# A nanobody against an Andreprevotia Hpt domain-containing protein

The starting nanobody rests all three CDRs, and part of its framework, on a mostly helical surface of an Hpt domain-containing protein from Andreprevotia.

Target: MFDPREELASIEATFVQLQQLLGMDMRGELLEAYFVTQDECLKRLAQALYAANSNEAVEAAHKLKGAAAQLGAAHMSVLCSQVEQHARAGRLDEVRRQWPPMSELAGQLGQALKR

Starting design: QVQLQESGGGLVQAGGSLRLSCAASGTISSFYLVGWYRQAPGKERELVAGIFGNGLILYADSVKGRFTISRDNAKNTVYLQMNSLKPEDTAVYYCAVIKRGDDNITELYQYWGQGTQVTVSS

Folding the sequences together gives this model.
């Protein structure tokens, strides 16, 4: 089950490590890129579910999975992987069941990280 | 384990150009970041340019507008095109990758090539 504090701690650990490895604070750039991608992919996924387009659901979930992993958003990455797997198998009913918790997590990340 | 091999270094006159190449043993598009660092004598190693897995590109302020990083995923190669070279660009240039931990995506590990010398004469 999702724990917002664990997700945020994982993201923060990524930023701390990047500062150490790069000698640069990349928080702003990475967060901006992430939320552009999150918004795009969630819109694509919702449209794919409405249209019963499993290929588009796969592509949207796969893209968000990569962006979440880049940020260190471990729970979002797992959710996207599950959505991707179900969409590849044509199980769009399972994808629809996972939409509300995914959408809720996305909102919580926005509230916590967009200021 | 990641193996990195740099090439393209050498001696060049100020104002000249060089292109560095780095061949990687893994799938370059799957790395968290791939890029170039440099170390001048008596100085700490510093980031020059990098490409994140999501495509975001970054440059050190000192090289913006003069250097261009790119990658060829089919050849697992990253390039650094260095134009308008200055004597202060003289350094050993290292290809580097950052990879996520296999078991824990919150851990980042960095791997280095052996380095290639770039010398810019005035």
């Amino acid at each position: 089950m999702f724990d917002p504090r664990e997700e945020l701690a994982s993201i923060e650990a990524t930023f701390v490590q990047l500062q150490q490895l790069l000698g640069m604070d990349m928080r702003g750039e990475l967060l901006e890129a992430y939320f552009v991608t999150q918004d795009e992919c969630l819109k694509r996924l919702a449209q794919a579910l409405y249209a019963a387009n499993s290929n588009e659901a796969v592509e949207a979930a796969h893209k968000l999975k990569g962006a979440a992993a880049q940020l260190g958003a471990a729970h979002m990455s797992v959710l996207c992987s599950q959505v991707e797997q179900h969409a590849r198998a044509g199980r769009l009913d399972e994808v629809r069941r996972q939409w509300p918790p995914m959408s809720e997590l996305a909102g919580q990340l926005g509230q916590a990280l967009k200021r | 384990q990641v193996q990195l091999q740099e090439s393209g270094g050498g001696l060049v006159q100020a104002g000249g150009s060089l292109r560095l190449s780095c061949a990687a043993s893994g799938t370059i598009s799957s790395f968290y970041l791939v890029g170039w660092y440099r170390q001048a004598p008596g100085k700490e190693r510093e980031l020059v340019a990098g490409i994140f897995g999501n495509g975001l590109i970054l440059y050190a302020d000192s090289v913006k507008g003069r250097f261009t990083i790119s990658r060829d995923n089919a050849k697992n190669t990253v390039y650094l095109q260095m134009n308008s070279l200055k004597p202060e660009d003289t350094a050993v240039y290292y290809c580097a990758v950052i990879k996520r931990g296999d078991d824990n995506i919150t851990e980042l590990y960095q791997y280095w090539g052996q380095g290639t010398q770039v010398t810019v004469s005035s």

Numbering runs sequentially along each chain, not by an antibody scheme. All structures and binding effects described here are computed, not measured.

Binder Tyr32, Leu33, Leu47, Phe52, Leu58, Ile98 and Leu108 cover a hydrophobic patch formed by target Leu18, Leu21, Leu22, Met26 and Leu30. Hydrogen bonds link binder Tyr32 and Tyr37 to the target backbone at Gln70 and Leu21, respectively, and the CDR3 backbone to target Gln17. All substitutions are in the binder.

## Arg100His and Thr106Ile

In CDR3, Arg100 grazes target Ala69 and Gln70, while Thr106 contacts target Ser10 and hydrogen-bonds through its backbone to Gln17. The variant is predicted to bind better and becomes the current lead. Ile106 keeps only the backbone bond, binder Ile105 gains target Ala69, and binder Phe52 loses target Leu18. The loop may sit better, but neither substitution is isolated.

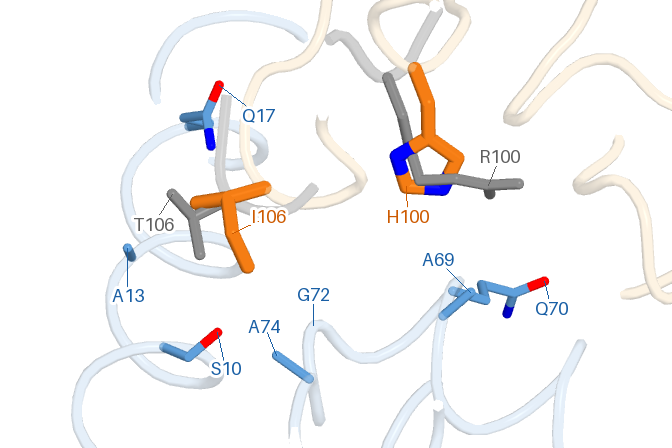
Thr106Ile and Arg100His, old side chains gray and new orange, with target residues including Gln17, Ala69 and Gln70 in blue. Each close-up shows one of several predicted models, with close polar atoms joined by dashes; a bond that most other predictions lack is treated as absent in the text.

## Leu58Phe and Ile106Thr

Leu58 in CDR2 lies against target Met26, and Ile106 makes the backbone bond to target Gln17. This pair is computed to be unfavorable. Thr106 preserves that bond and Phe58 adds target Leu22 and Met24, so broader contact need not mean a better fit.

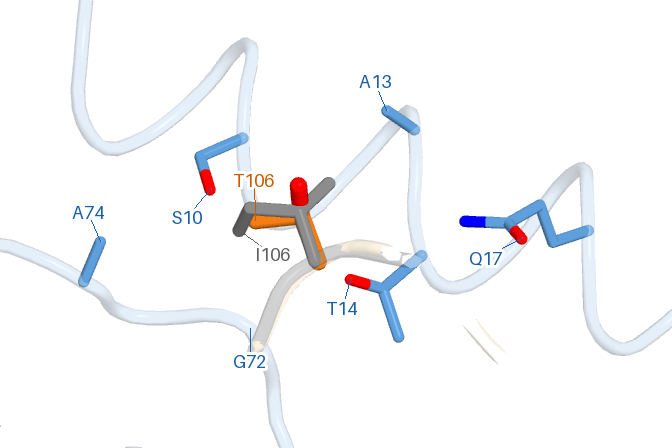
Ile106Thr near target Ser10 and Gln17.

## Leu33Phe, Phe52Met and Ile98Leu

Leu33 in CDR1 touches target Leu22, Phe52 in CDR2 spans Met26, Leu30 and Gln70, and Ile98 in CDR3 meets Leu21. The variant is expected to be a weaker binder. Phe33 and Leu98 keep their partners, but Met52 contacts only target Leu18. Losing the broad aromatic face is a plausible cause.

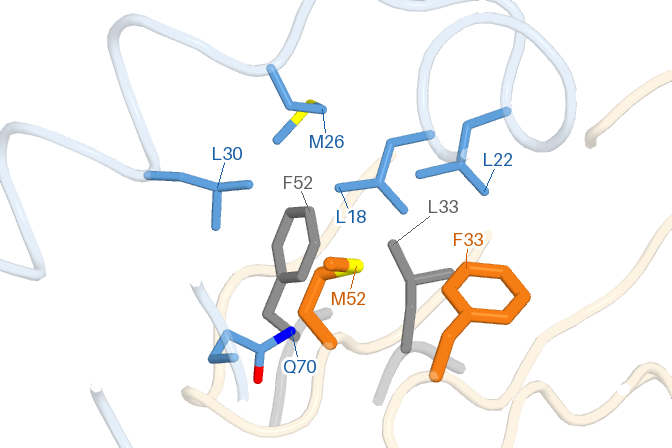
Phe52Met and Leu33Phe with target Leu18, Leu22, Met26 and Leu30.

## Asn54Ser, Leu58Pro and Ile106Ser

In CDR2, Asn54 rests on target Gln70 and Leu58 on Met26; Ile106 bonds to target Gln17. The result is predicted to bind more weakly. Ser54 hydrogen-bonds to Gln70 and the other two keep their contacts, but binder Leu33 loses target Leu22. Proline might strain the backbone, though the cause is unclear.

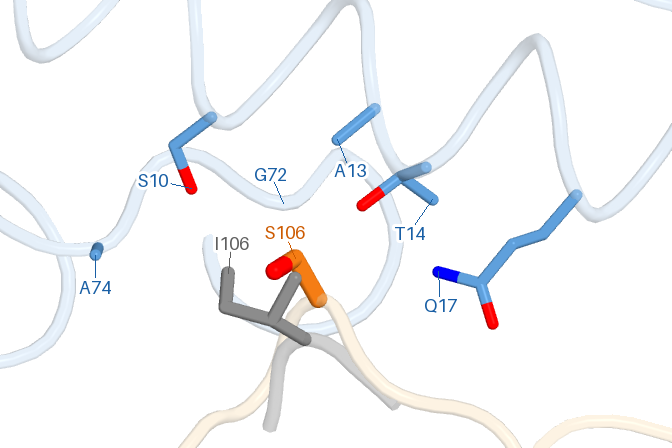
Ile106Ser beside target Ala13, Thr14 and Gln17.

## Ile98Val and Ile105Asp

Ile98 contacts target Leu21, and Ile105, further along CDR3, covers target Ala69 and Ala74. Together the substitutions are computed to be unfavorable. Val98 still reaches Leu21, but Asp105 has no stable partner, and binder Ile106 loses its bond to target Gln17. A carboxylate probably suits the alanine surface poorly.

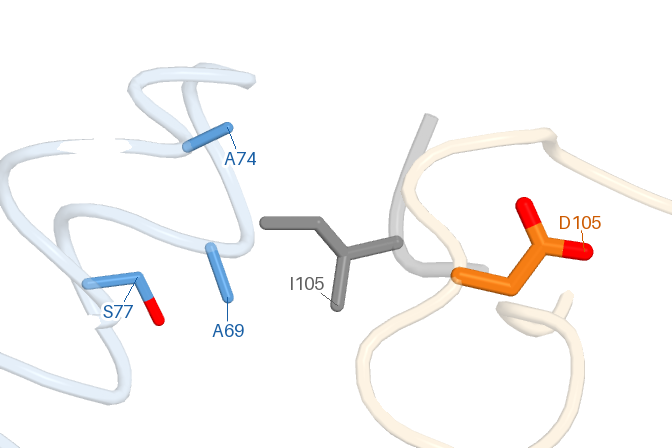
Ile105Asp with target Ala69, Ala74 and Ser77.

## His100Arg and Gly101Ser

His100 only brushes target Ala69 and Gln70, and neighboring Gly101 makes no lasting contact. This variant is predicted to bind worse. Ser101 remains unengaged, yet Arg100 hydrogen-bonds to target Thr14 and the backbone of Ala69 and Gln70. The contacts do not explain the loss; desolvating arginine or giving up glycine's flexibility might.

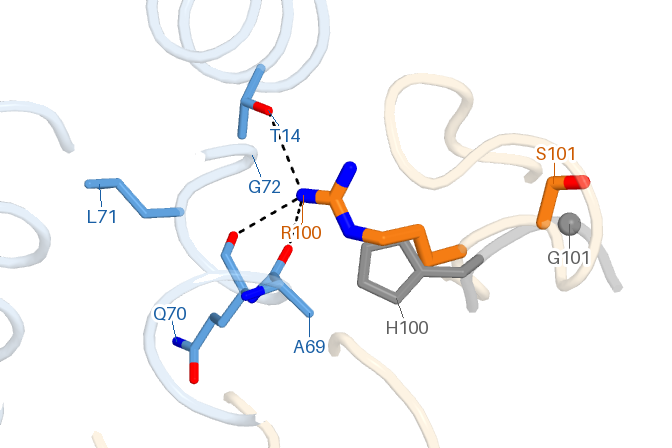
His100Arg and Gly101Ser near target Thr14, Ala69 and Gln70.

## Tyr32Phe, Ile98Leu and His100Phe

Tyr32 in CDR1 lies against target Leu18 and Gln70, bonding to the latter's backbone. Ile98 meets target Leu21, and His100 skims Ala69 and Gln70. A far weaker binder is expected. Both phenylalanines reach target Thr14, and Leu98 keeps Leu21. Phe32 bonds to Gln70 through its own backbone instead, while binder Tyr37 loses its hydrogen bond. The missing hydroxyl may contribute.

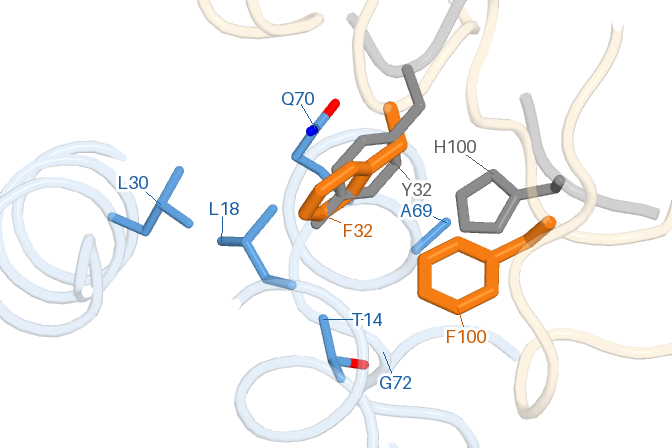
Tyr32Phe and His100Phe with target Thr14, Leu18 and Gln70.

## Phe52Leu, Leu56Arg and Tyr59Arg

Within CDR2, Phe52 covers target Met26, Leu30 and Gln70, Leu56 touches Glu29, and Tyr59 grazes Met24. The variant is predicted to bind far worse. It cannot be placed reliably on the target, so its contacts are unknown. Shrinking Phe52 while adding two charges near a hydrophobic patch may be responsible.

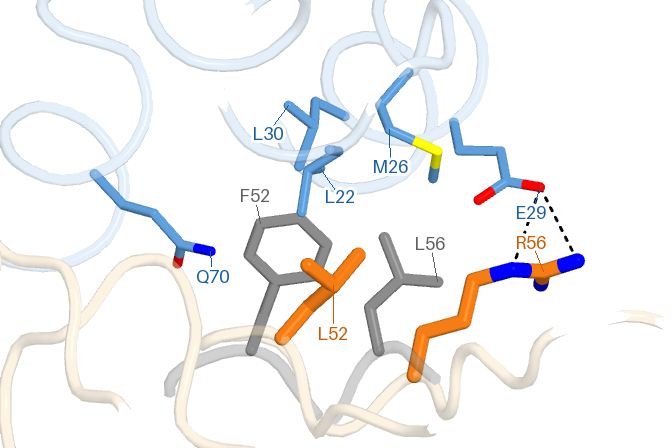
Phe52Leu and Leu56Arg with target Met26, Glu29 and Leu30.

## Tyr32Asn, Asn54Tyr and Ile106Ser

Tyr32 engages target Leu18 and Gln70, Asn54 also touches Gln70, and Ile106 bonds to Gln17. The combination is computed to be strongly unfavorable. Tyr54 adds target Ala33, Tyr34 and Ala67, and Ser106 keeps its bond. However, Asn32 loses Leu18, and binder Tyr37 and Leu108 release target Leu21, suggesting poorer coverage of the leucine patch.

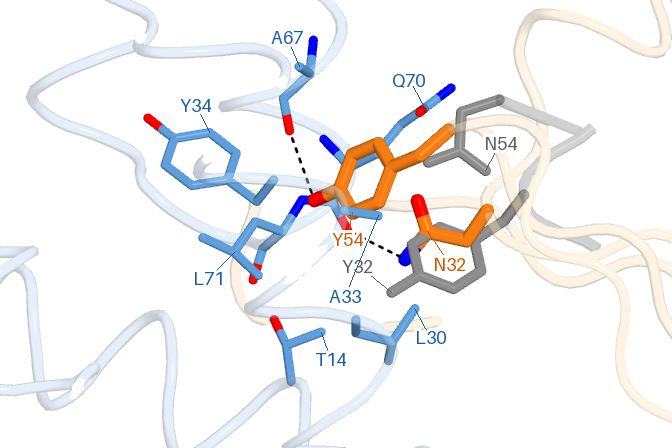
Asn54Tyr and Tyr32Asn among target Ala33, Tyr34, Ala67 and Gln70.

## Tyr59Thr and Leu108Tyr

Tyr59 barely reaches target Met24, whereas Leu108 in CDR3 nestles against target Gln17, Leu18 and Leu21, its backbone bonding to Gln17. This design is predicted to bind much more weakly. Thr59 stays peripheral, Tyr108 loses both Leu18 and the bond, and binder Gln110 leaves Leu21. Tyrosine is probably too bulky here.

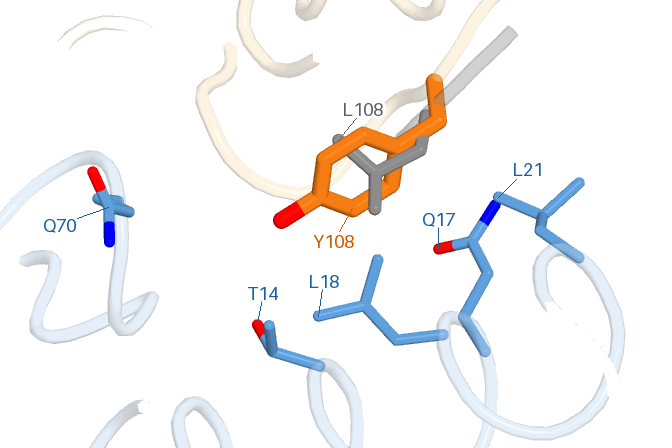
Leu108Tyr beside target Gln17, Leu18 and Leu21.

## Leu33Phe, Asn54Thr and Leu108Met

Leu33 contacts target Leu22, Asn54 contacts Gln70, and Leu108 sits against Gln17, Leu18 and Leu21. Predicted binding is about the same, so the current lead stays. Phe33 keeps Leu22, and Thr54 adds a bond to Gln70. Met108 trades Leu18 for target Thr14 but retains the Gln17 bond, perhaps because a flexible chain fits where a ring does not.

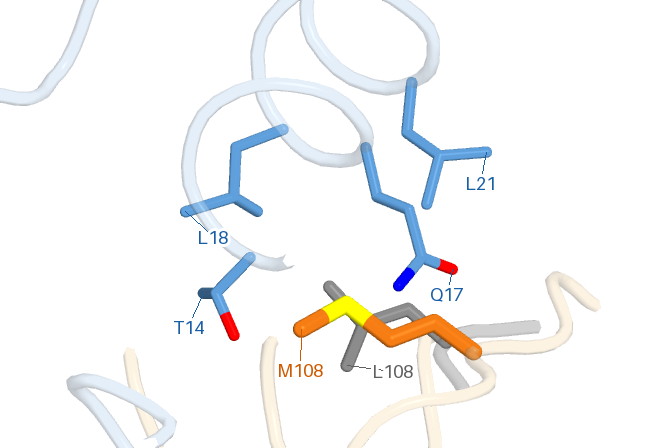
Leu108Met with target Thr14, Gln17, Leu18 and Leu21.

## Asn54Thr and Ile105Tyr

Asn54 leans on target Gln70, and Ile105 on Ala69 and Ala74. The pair is computed to be roughly neutral and is not kept. Thr54 again bonds to Gln70, while Tyr105 finds no consistent contact. A gain and a loss may cancel.

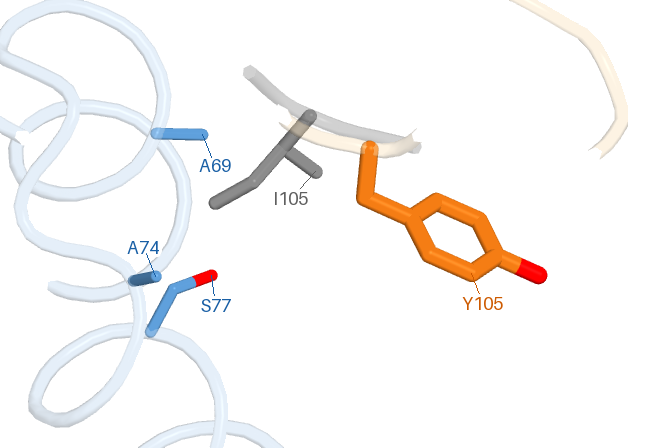
Ile105Tyr near target Ala69, Ala74 and Ser77.

## Ile98Ala, Ile105Tyr and Ile106Tyr

These CDR3 isoleucines engage, in order, target Leu21, the Ala69 and Ala74 surface, and Gln17. The variant is expected to be a much weaker binder. Both tyrosines preserve the earlier contacts, and Tyr106 adds target Ser10, but Ala98 scarcely reaches Leu21. A gap beside that leucine is a likely cost.

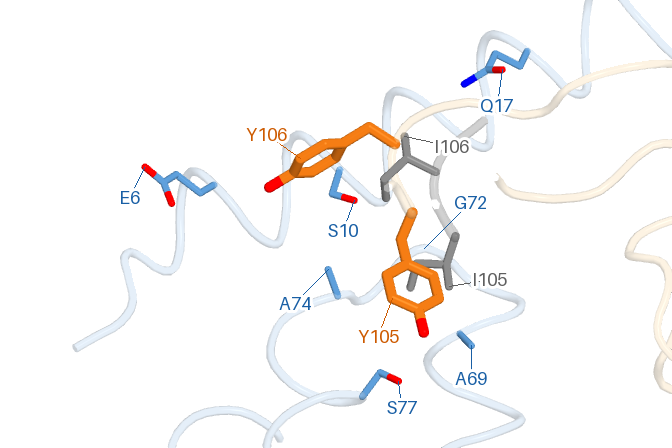
Ile105Tyr and Ile106Tyr with target Ser10, Gln17, Ala69 and Ala74.

## His100Gln, Ile105Phe and Gln110Ile

His100 grazes target Ala69 and Gln70, Ile105 covers Ala69 and Ala74, and Gln110, late in CDR3, touches Leu21. Predicted to bind more tightly, this variant becomes the current lead. Gln100 bonds to the Ala69 backbone, Phe105 extends over target Gly72 and Ser77 as well, and Ile110 gives Leu21 a nonpolar partner. Small target residues plausibly let a ring lie flat, though any of the three substitutions could contribute.

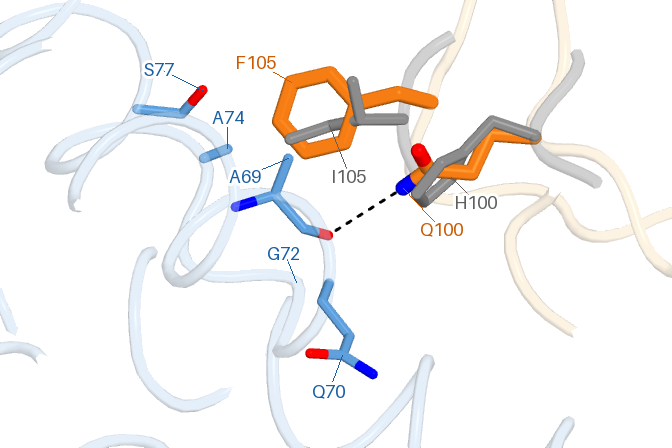
Ile105Phe and His100Gln with target Ala69, Gly72, Ala74 and Ser77.

## Gly53Arg, Leu58Ala and Ile106Ser

Gly53 in CDR2 has no steady partner, Leu58 touches target Met26, and Ile106 now contacts target Gly72 besides bonding to Gln17. The set is computed to be favorable and is carried forward as the current lead. Arg53 skims target Gly66, Ala69 and Gln70, Ala58 keeps Met26, and Ser106 moves to target Ala13 and Thr14. Binder Asn54 gains a backbone bond to Gln70 and binder Leu56 reaches Met26, suggesting that CDR2 settles more closely.

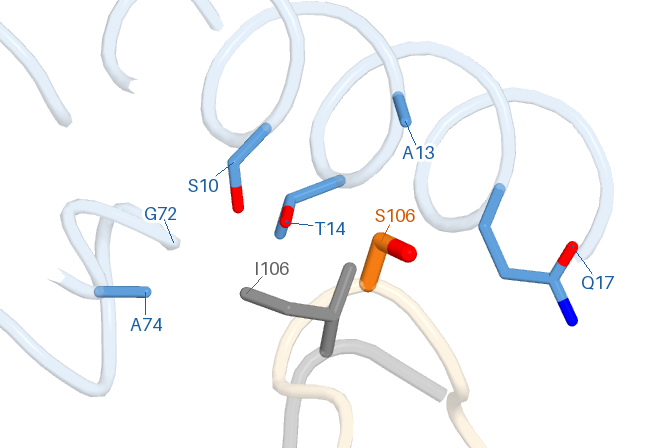
Ile106Ser with target Ala13, Thr14, Gln17 and Gly72.

## Arg53Lys, Asn54Thr and Ser106Thr

Arg53 brushes target Gly66, Ala69 and Gln70, Asn54 bonds to Gln70, and Ser106 rests on Ala13 and Thr14. The variant is predicted to bind worse. Lys53 grazes only Gln70, Thr54 adds a bond to it, and Thr106 exchanges Thr14 for target Ser10. Binder Leu56 loses target Met26, which may matter more than the extra bond.

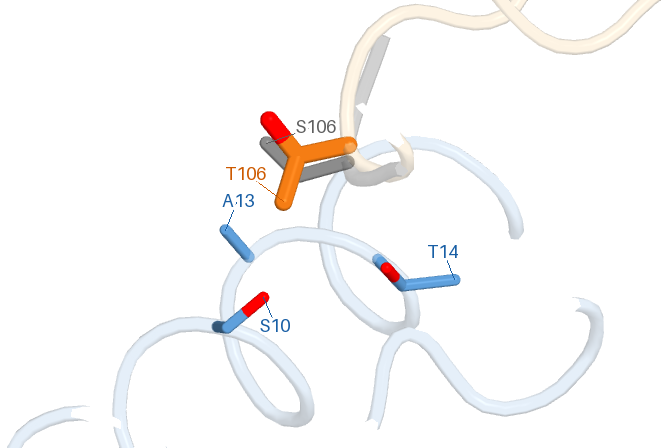
Ser106Thr beside target Ser10, Ala13 and Thr14.

## Tyr32Glu and Ser106His

Tyr32 bridges target Leu18 and Gln70, while Ser106 meets Ala13 and Thr14. These substitutions are computed to be highly unfavorable. His106 keeps Ala13 and restores the backbone bond to target Gln17, but Glu32 loses both Leu18 and the Gln70 hydrogen bond. Replacing a ring with a charge beside the leucine patch is probably costly.

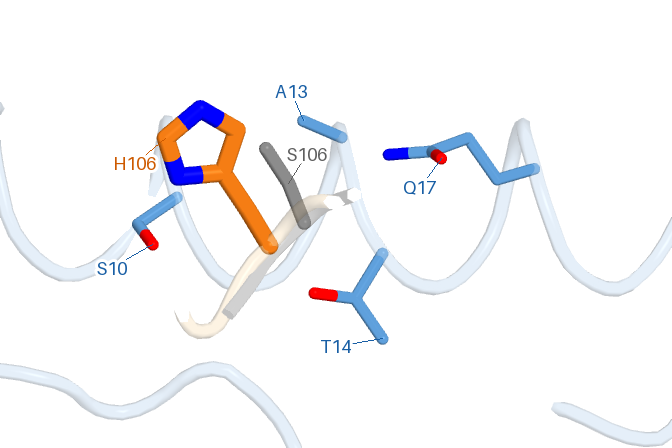
Ser106His near target Ala13, Thr14 and Gln17.

## Leu56Ile, Ala58Thr and Ile98Met

Leu56 spans target Met26, Glu29 and Leu30, Ala58 touches Met26, and Ile98 meets Leu21. A weaker binder is expected. Thr58 adds target Met24 and Met98 adds Leu18 and Leu22, but Ile56 makes only glancing contact, and binder Leu33 and Ile110 lose their partners. Altered branching at 56 or crowding by methionine may be the cause.

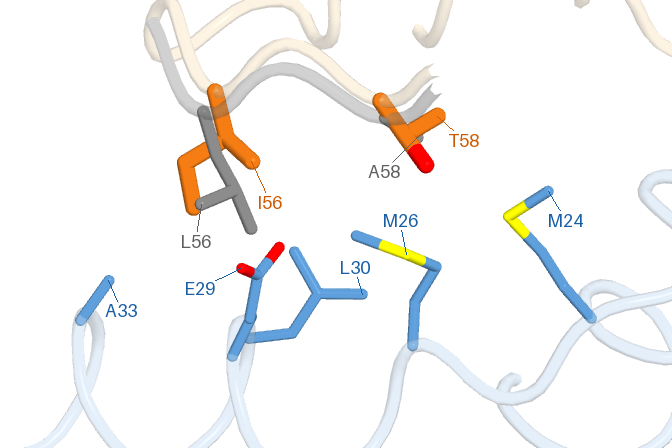
Leu56Ile and Ala58Thr with target Met24, Met26, Glu29 and Leu30.

## The final design and what the target wants

The best design carries Gly53Arg, Leu58Ala, Arg100Gln, Ile105Phe, Thr106Ser and Gln110Ile. It is predicted to bind far better than the start, with a confidently modelled interface.

Final design: QVQLQESGGGLVQAGGSLRLSCAASGTISSFYLVGWYRQAPGKERELVAGIFRNGLIAYADSVKGRFTISRDNAKNTVYLQMNSLKPEDTAVYYCAVIKQGDDNFSELYIYWGQGTQVTVSS

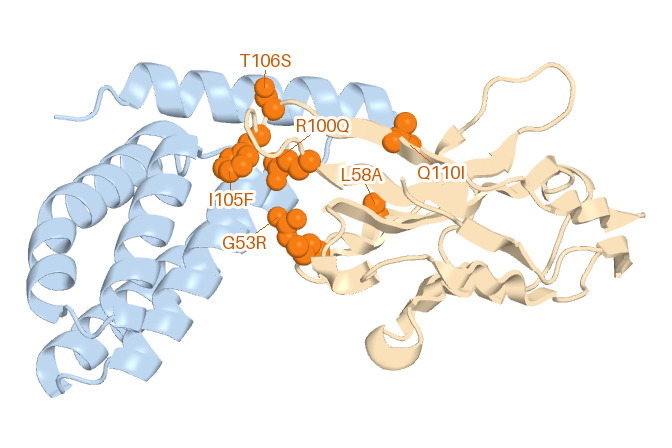
The final complex, target pale blue and binder pale orange, with side chains that differ from the start as orange spheres.

The predictions favor nonpolar cover over the target's leucine and methionine patch, supplied by binder Leu33, Leu47, Phe52, Leu56, Ile98, Leu108 and Ile110. They also favor keeping the hydrogen bonds from binder Tyr32 and Tyr37 to the target backbone, and from the Leu108 backbone to target Gln17. Around target Ala69 and Gln70, the preferred combination is phenylalanine at binder 105, glutamine at 100 and a compact polar residue at 54. Small side chains suffice at 58 and 106.

The predictions disfavor replacing Tyr32 or Phe52, shrinking Ile98, or placing aspartate at 105 or tyrosine at 108, although each was tested only alongside other substitutions. Extra contacts elsewhere appear to count for little when the central packing is disturbed.